# Substitutions in a minibinder against a carboxymuconolactone decarboxylase-like protein

The target is a carboxymuconolactone decarboxylase-like domain-containing protein.

Target sequence: MNQNKNVVALDLPIPEIKDMPEDTQKYFQICQEKLGMIPNVLTAYSQNLKQLEGFTRLYNELMLGEGELSKLEREMVAVVVSSENKCYYCLVAHGAAVRVLSGDSELGEHMVMNYRSARLDTRQRAMLDFASHLTRSPATVTEEHIQALRDAGLSDRAIWDLSNLIGFYNMSNRVAIASDMQPNPEYHSQTR

Starting binder sequence: RRHMDEREVDPDDDDQVSKLSDEAKALVKELKETGDEDAVYESDDVVLFKWGGVWQVMDFYDN

Folding the sequences together gives this model.
């Protein structure tokens, strides 16, 4: 049986929901009832419940934890990293999030295609330039790149958080690409 | 109802609880009154439950 053929292109032992621990069953049931879907990234990770828990906890802290980057700005970083890596799943999901949070579908399309064409403030531009650079050429980062972020108004804590966010999406992009992970169809129609 | 945020919360940490929405605070109060750690506490737009040993507040919105 190939339950995962619409989720990933790997033959993984994705359990049926009824065979998961009771608390994980509740989590997926809540997603289905309240969100109307179970995000395919969660389904893919369910073949290793410790990975699922670790992925979700890190994701939630980076995207929704306290910090200087706004929720919209964090989604813009996710989209820019994913655009550099050409991660289809992540562009579909996080492109939708930019459209929802900004109320601006044009901004969403700029982020997906080329953030450099968007109207951004100086701080946002500096953050996204760094997200692009760290994704494409991490070995070439110098103190000058860090100082540019400070000059644009980021504290050292914000730079740490930004760097972790960029690293997270580089990891997540690579996993989604390697597994040919398919985004849930519902993402395509959100805020279009 | 198409978007979800989830956060970890320690129900015994007053600072964390104070930052929650009024809807989420009401669920934490219900948890403290019942003491049932295996229950799912929910309202129209918020769910509180324990997953992997950690309490999660899940918020659901329409845009």
């Amino acid at each position: 049986m190939n339950q995962n053929k619409n989720v990933v292109a790997l033959d993984l032992p994705i359990p049926e929901i009824k065979d998961m621990p009771e608390d994980t069953q509740k989590y997926f049931q809540i997603c289905q009832e309240k969100l109307g879907m179970i995000p395919n990234v969660l389904t893919a990770y369910s073949q290793n419940l410790k990975q699922l828990e670790g992925f979700t906890r890190l994701y939630n802290e980076l995207m929704l934890g306290e910090g200087e980057l706004s929720k919209l700005e964090r989604e813009m970083v996710a989209v820019v990293v994913s655009s550099e890596n050409k991660c289809y799943y992540c562009l579909v999901a996080h492109g939708a999030a930019v459209r929802v949070l900004s109320g601006d579908s044009e901004l969403g399309e700029h982020m997906v295609m080329n953030y450099r064409s968007a109207r951004l403030d100086t701080r946002q531009r500096a953050m996204l330039d760094f997200a692009s650079h760290l994704t494409r050429s991490p070995a070439t980062v110098t103190e000058e790149h860090i100082q540019a972020l400070r000059d644009a108004g980021l504290s050292d804590r914000a730079i740490w958080d930004l760097s972790n966010l960029i690293g997270f999406y580089n990891m997540s992009n690579r996993v989604a690409i390697a597994s040919d992970m398919q985004p849930n169809p519902e993402y395509h129609s959100q805020t279009r | 109802r198409r978007h979800m945020d989830e956060r970890e919360v320690d129900p015994d940490d007053d600072d964390q609880v104070s930052k929650l929405s009024d809807e989420a605070k009401a669920l934490v109060k219900e948890l403290k009154e019942t003491g049932d750690e295996d229950a799912v506490y929910e309202s129209d737009d918020v769910v509180l439950f324990k997953w992997g040993g950690v309490w999660q507040v899940m918020d659901f919105y329409d845009n």

All structures and binding outcomes here come from computational prediction, not measurement.

## 1. D38I and S43W

The binder's loop residues D38 and S43 make backbone hydrogen bonds with target K26 and K34, respectively. With D38I and S43W, it is predicted to bind far worse. No reliable pose emerges, so poor tolerance of bulky, hydrophobic side chains here is only a guess.

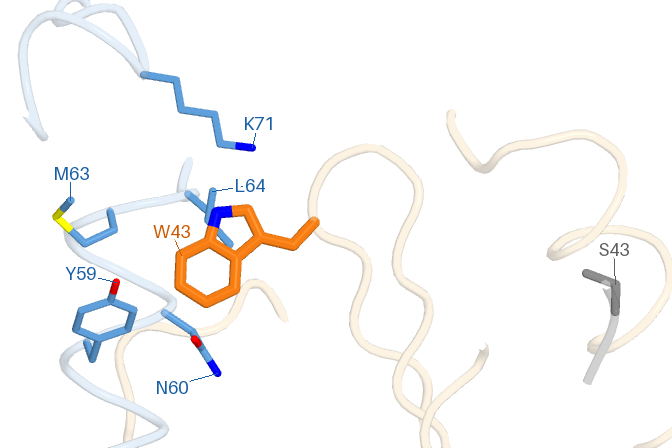
S43W laid onto the parent's pose, with the old side chain gray, the new one orange, and target residues including N60, L64 and K71 blue. Here and below, any dashes link polar atoms that lie close in one sampled model; the description keeps to bonds found in a majority of the models.

## 2. M58Y

M58Y replaces a methionine in the binder's third strand that lies against target Y27 and I30. The mutant underperforms in silico. Tyrosine keeps only the Y27 contact, suggesting that a flexible chain fits this hydrophobic patch better than a rigid ring.

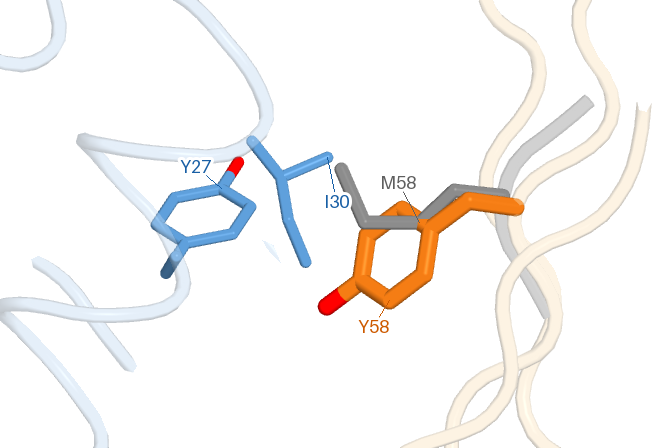
M58Y beside target Y27 and I30.

## 3. V54F

V54F enlarges a third-strand residue that only grazes target R57. It is predicted to strengthen binding, and this mutant becomes the parent sequence. Phenylalanine rests against R57, while binder R7 gains contact with target L64. The ring probably offers arginine a broader surface than valine can.

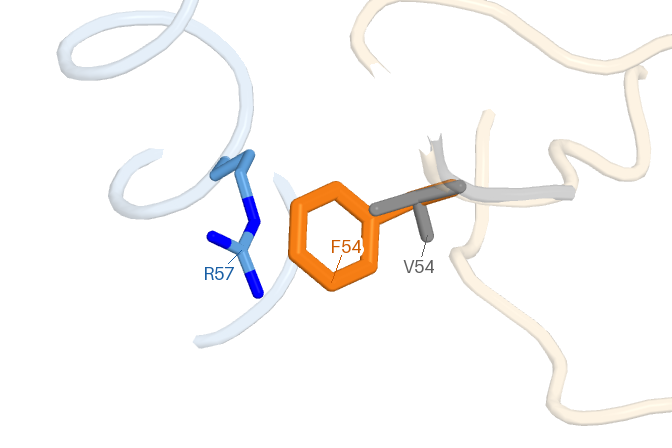
V54F beside target R57.

## 4. F54V and Y61F

F54V removes the ring beside target R57, while Y61F removes a third-strand hydroxyl from a residue hydrogen-bonded to target K71. The pair comes out behind in the prediction. V54 hardly reaches R57, and F61 only brushes target K71 and V100. Both losses may contribute.

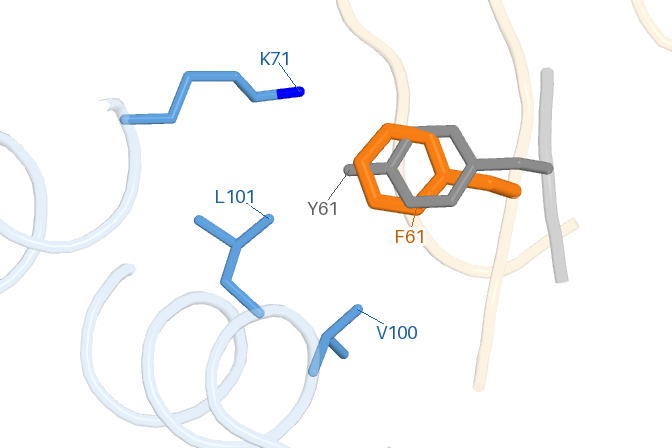
Y61F with target K71, V100 and L101.

## 5. D5L and F54V

In the binder's first strand, D5 touches target L64 and forms a salt bridge with K71. Combining D5L with F54V, beside target R57, is expected to reduce affinity sharply. Both positions still touch their partners, but the salt bridge disappears, as does binder Y61's hydrogen bond to K71. The drop exceeds what reversing V54F should cost, implicating D5L.

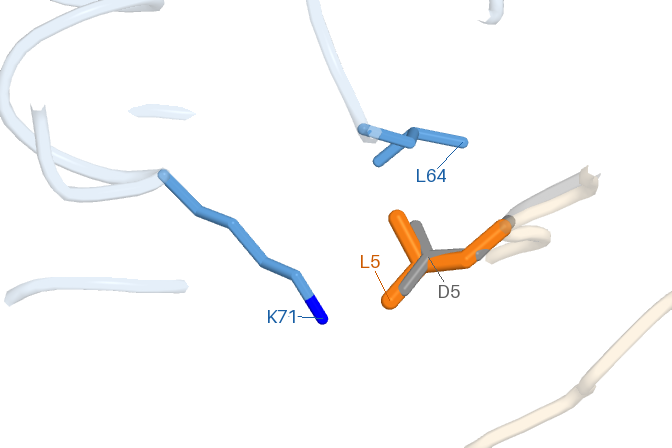
D5L with target L64 and K71.

## 6. H3N and D5L

Here D5L, at the K71 salt bridge, accompanies H3N, which replaces a first-strand histidine touching target V100 and hydrogen-bonding to Q190. Predicted binding is much weaker. N3 keeps a bond to Q190 but leaves V100, and target K71 again loses both polar partners. Leucine's inability to pair with that charge is a likely contributor.

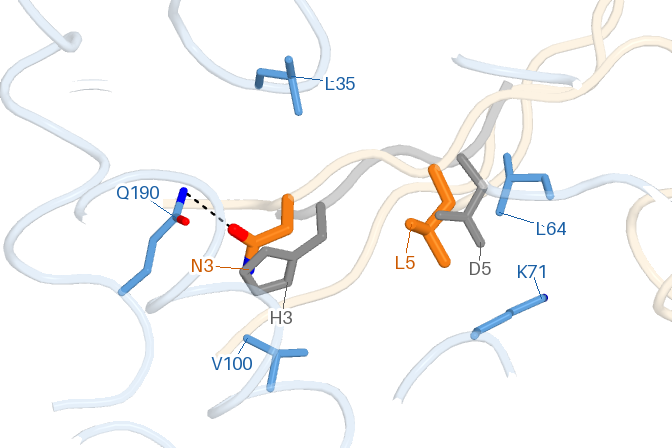
H3N and D5L with target L64, K71, V100 and Q190.

## 7. H3Q and F60N

H3Q alters the histidine beside target V100 and Q190, and F60N replaces a third-strand ring lying against target I30 and K34. This mutant falls far behind in the prediction. Q3 retains only V100, and N60 has no stable partner. Binder M4, S43 and F49 also lose contacts, so the pair may loosen a wider area.

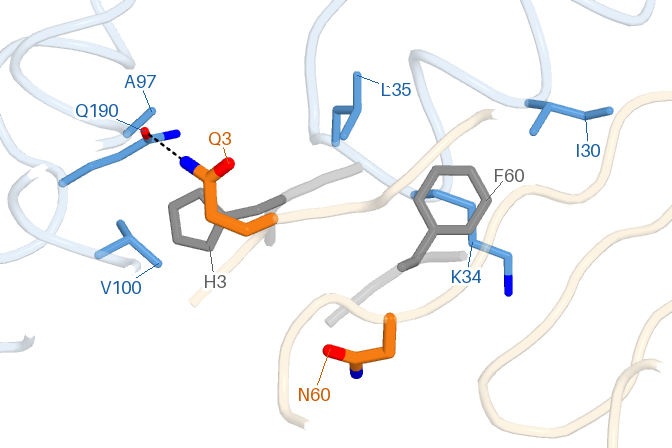
H3Q and F60N with target I30, K34, V100 and Q190.

## 8. R1Q and W51Y

R1Q changes the binder's first residue, which has no lasting target contact. W51Y shrinks a second-strand ring that touches target D23, T24, Y27, L52, E53 and T56 and hydrogen-bonds to T24. The mutant outperforms the parent sequence in silico and replaces it.

Q1 now meets target Q190, while Y51 gives up L52, T56 and the hydrogen bond. The contacts do not readily explain the gain, and neither substitution can be credited alone.

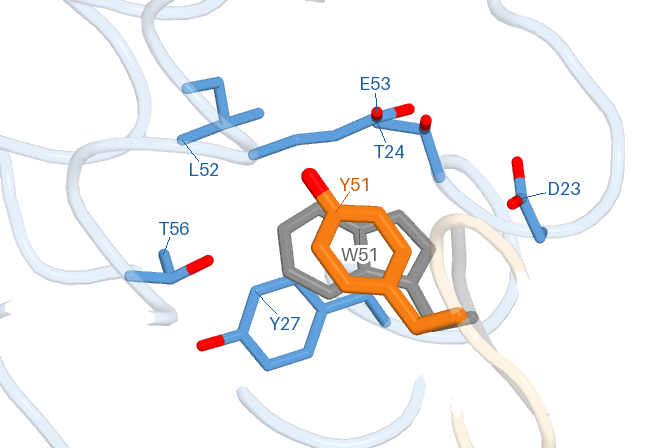
W51Y with target D23, T24, Y27, L52, E53 and T56.

## 9. N63M

N63M makes the binder's last residue, which touches target V100, more hydrophobic. Predicted binding is essentially unchanged, and the parent sequence stays. Methionine meets the same valine, apparently to no added benefit.

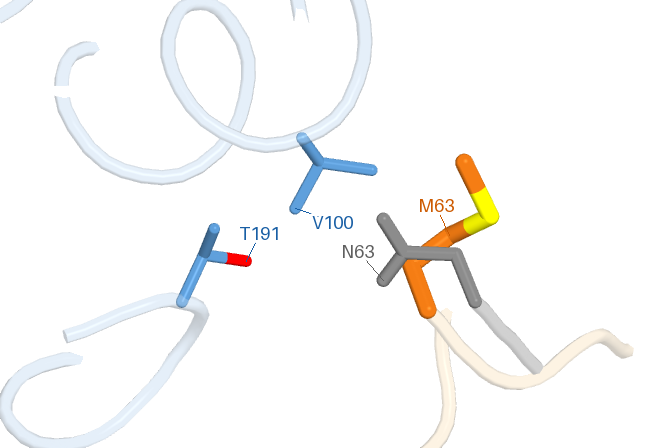
N63M with target V100 and T191.

## 10. E6S and T34N

E6S shortens a first-strand residue that contacts and hydrogen-bonds to target Y27 and N60. T34N alters a site in the binder's second helix with no stable target contact. Together they are predicted to weaken binding. N34 remains uninvolved and S6 only skims target N60 and L64, so serine is probably too short.

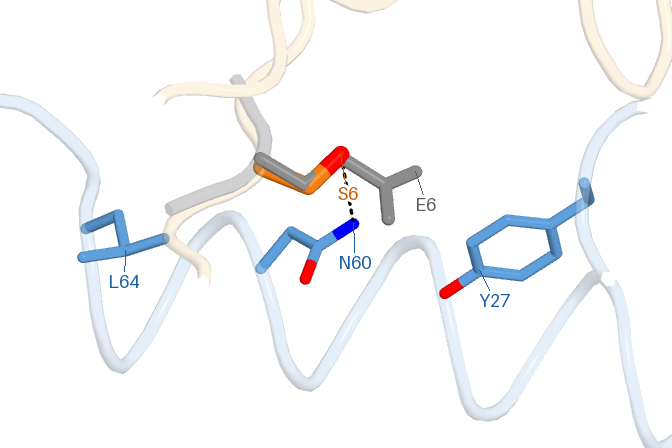
E6S with target Y27, N60 and L64.

## 11. Y61R

Y61R replaces the binder tyrosine that hydrogen-bonds to target K71. A large loss of affinity is expected. Arginine finds no steady partner, and binder Q1 loses target Q190. Besides forfeiting the bond, the new positive charge may be repelled by K71.

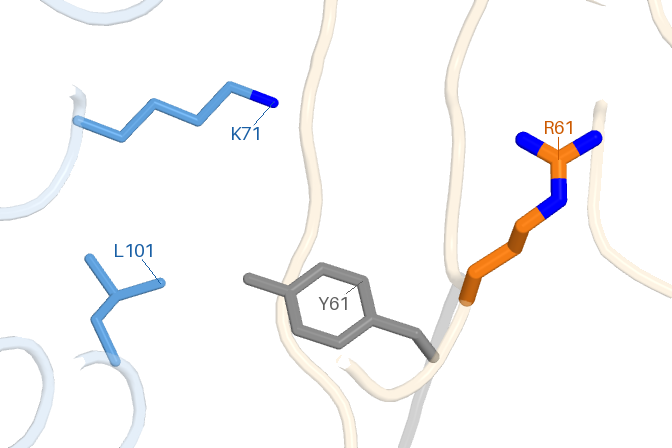
Y61R with target K71 and L101.

## 12. H3L and N63I

Binder H3 touches target V100 and Q190, and binder N63 also touches V100. H3L with N63I underperforms in silico. Both new side chains reach V100, but position 3 loses Q190, and binder E42 sits near the like-charged target E33. Extra hydrophobicity apparently does not offset these changes.

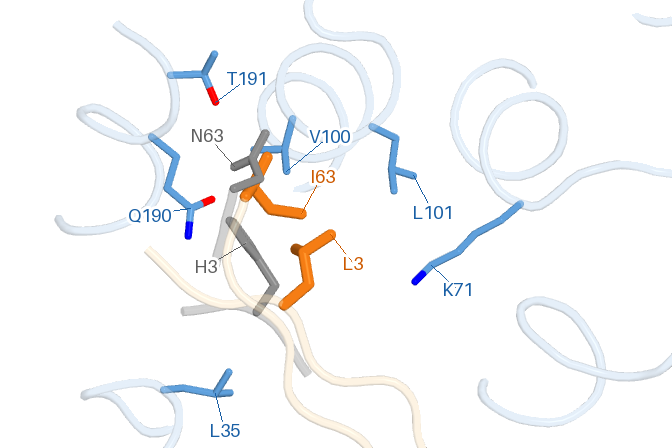
H3L and N63I with target V100, Q190 and T191.

## 13. Q1E and F54L

Q1E adds a charge beside target Q190, and F54L replaces the ring against target R57. The mutant is predicted to bind worse. Both contacts persist, while binder E42 again approaches target E33. Leucine may suit arginine less well than an aromatic face does, though the added charge could also matter.

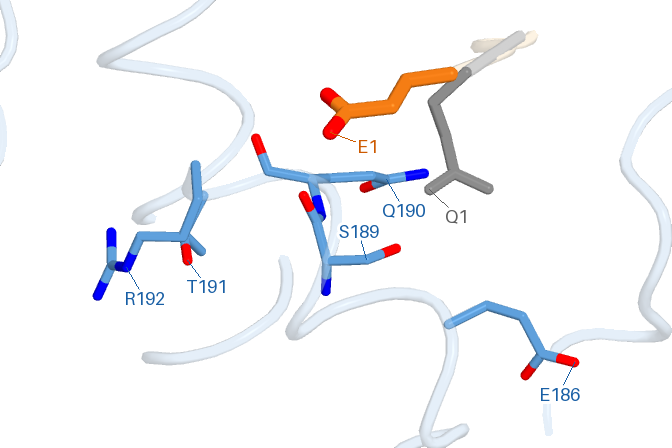
Q1E with target E186, Q190 and R192.

## 14. D5M and E6I

D5M and E6I replace the binder acids that pair with target K71 and hydrogen-bond to target Y27 and N60, respectively. The prediction puts this mutant far behind. M5 touches K71 and I6 touches target N60 and L64, but neither can replace those polar bonds, which likely explains the loss. Binder Y61's bond to K71 also disappears.

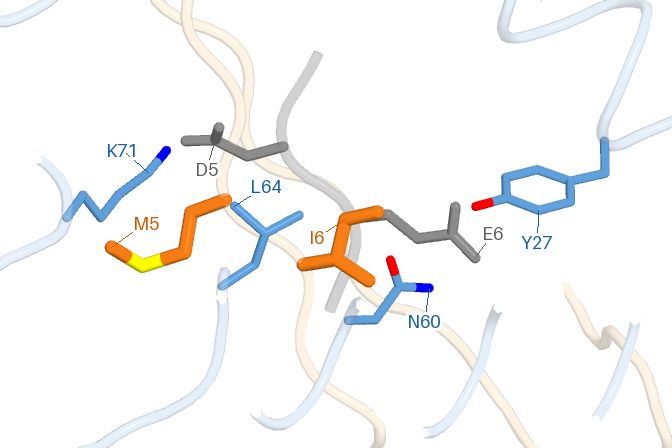
D5M and E6I with target Y27, N60, L64 and K71.

## 15. E6Q and S43T

E6Q neutralizes the residue bonded to target Y27 and N60, while S43T adds a methyl group at a loop site with a backbone hydrogen bond to target K34. The pair is expected to enhance affinity and is carried forward.

Q6 touches both partners but hydrogen-bonds only to Y27. T43 keeps its bond, and binder D44 adds another backbone bond to K34, although binder E42 lies near target E33. Glutamine's preserved reach or a better-seated loop may help; their effects cannot be separated.

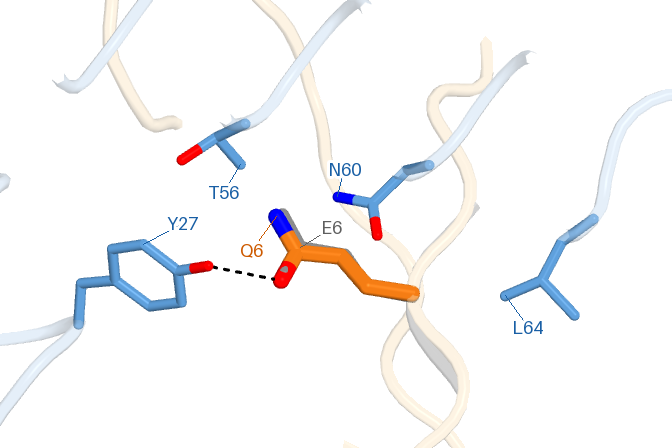
E6Q with target Y27, T56, N60 and L64.

## 16. Q1H and R2E

At the binder's N-terminus, Q1 touches target Q190 and R2 touches target L35. Q1H with R2E comes out about level in the prediction and is not kept. H1 makes a backbone-to-backbone hydrogen bond with target K34, while E2 takes over Q190 and adds a backbone bond there. The exchanges seem to balance.

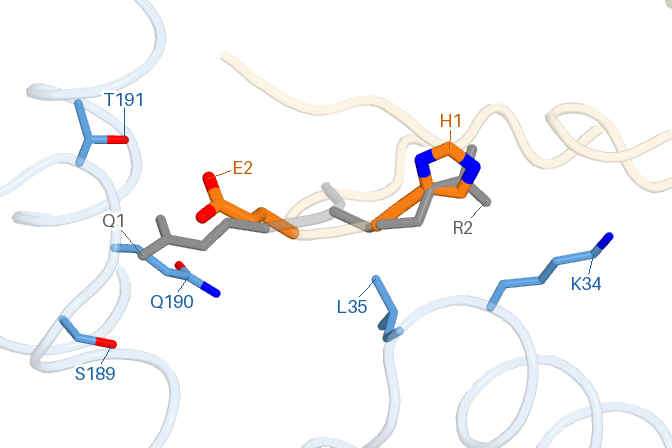
Q1H and R2E with target K34, L35 and Q190.

## The resulting design

The best design is mutant 15, which carries R1Q, E6Q, S43T, W51Y and V54F and is predicted to bind far better than the start.

Final sequence: QRHMDQREVDPDDDDQVSKLSDEAKALVKELKETGDEDAVYETDDVVLFKYGGFWQVMDFYDN

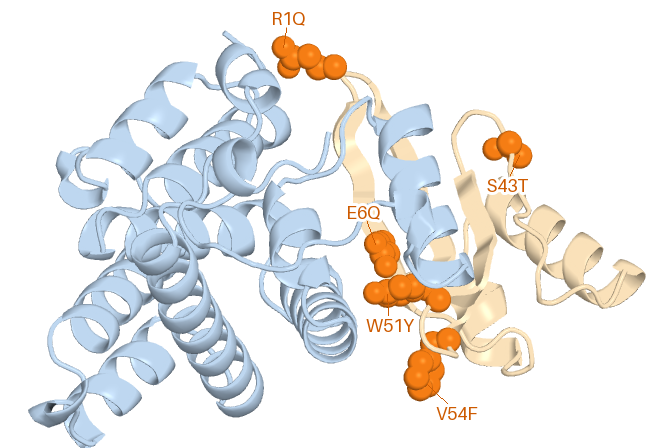
The final complex, with the target pale blue, the binder pale orange, and side chains that differ from the start as orange spheres.

The predictions favor a hydrophobic binder face, formed by M4, V47, F49, M58 and F60, against the target helix bearing Y27, I30 and L35. Binder loops add backbone hydrogen bonds to target K26 and K34. Phenylalanine is preferred at binder position 54, against target R57, and tyrosine is accommodated at 51.

Elsewhere, the predictions favor polar binder residues: aspartate at 5 for target K71, a long hydrogen-bonding side chain at 6 for target Y27, and histidine at 3 for target V100 and Q190. These preferences rest on paired substitutions. Tyrosine remains the favored choice at 61, although its K71 bond is not seen in the final model.

The predictions argue against hydrophobic replacements for binder D5, tyrosine at 58 and arginine at 61. With less certainty, they also disfavor serine or isoleucine at 6, a small polar residue at 60, and bulky side chains at 38 and 43 together.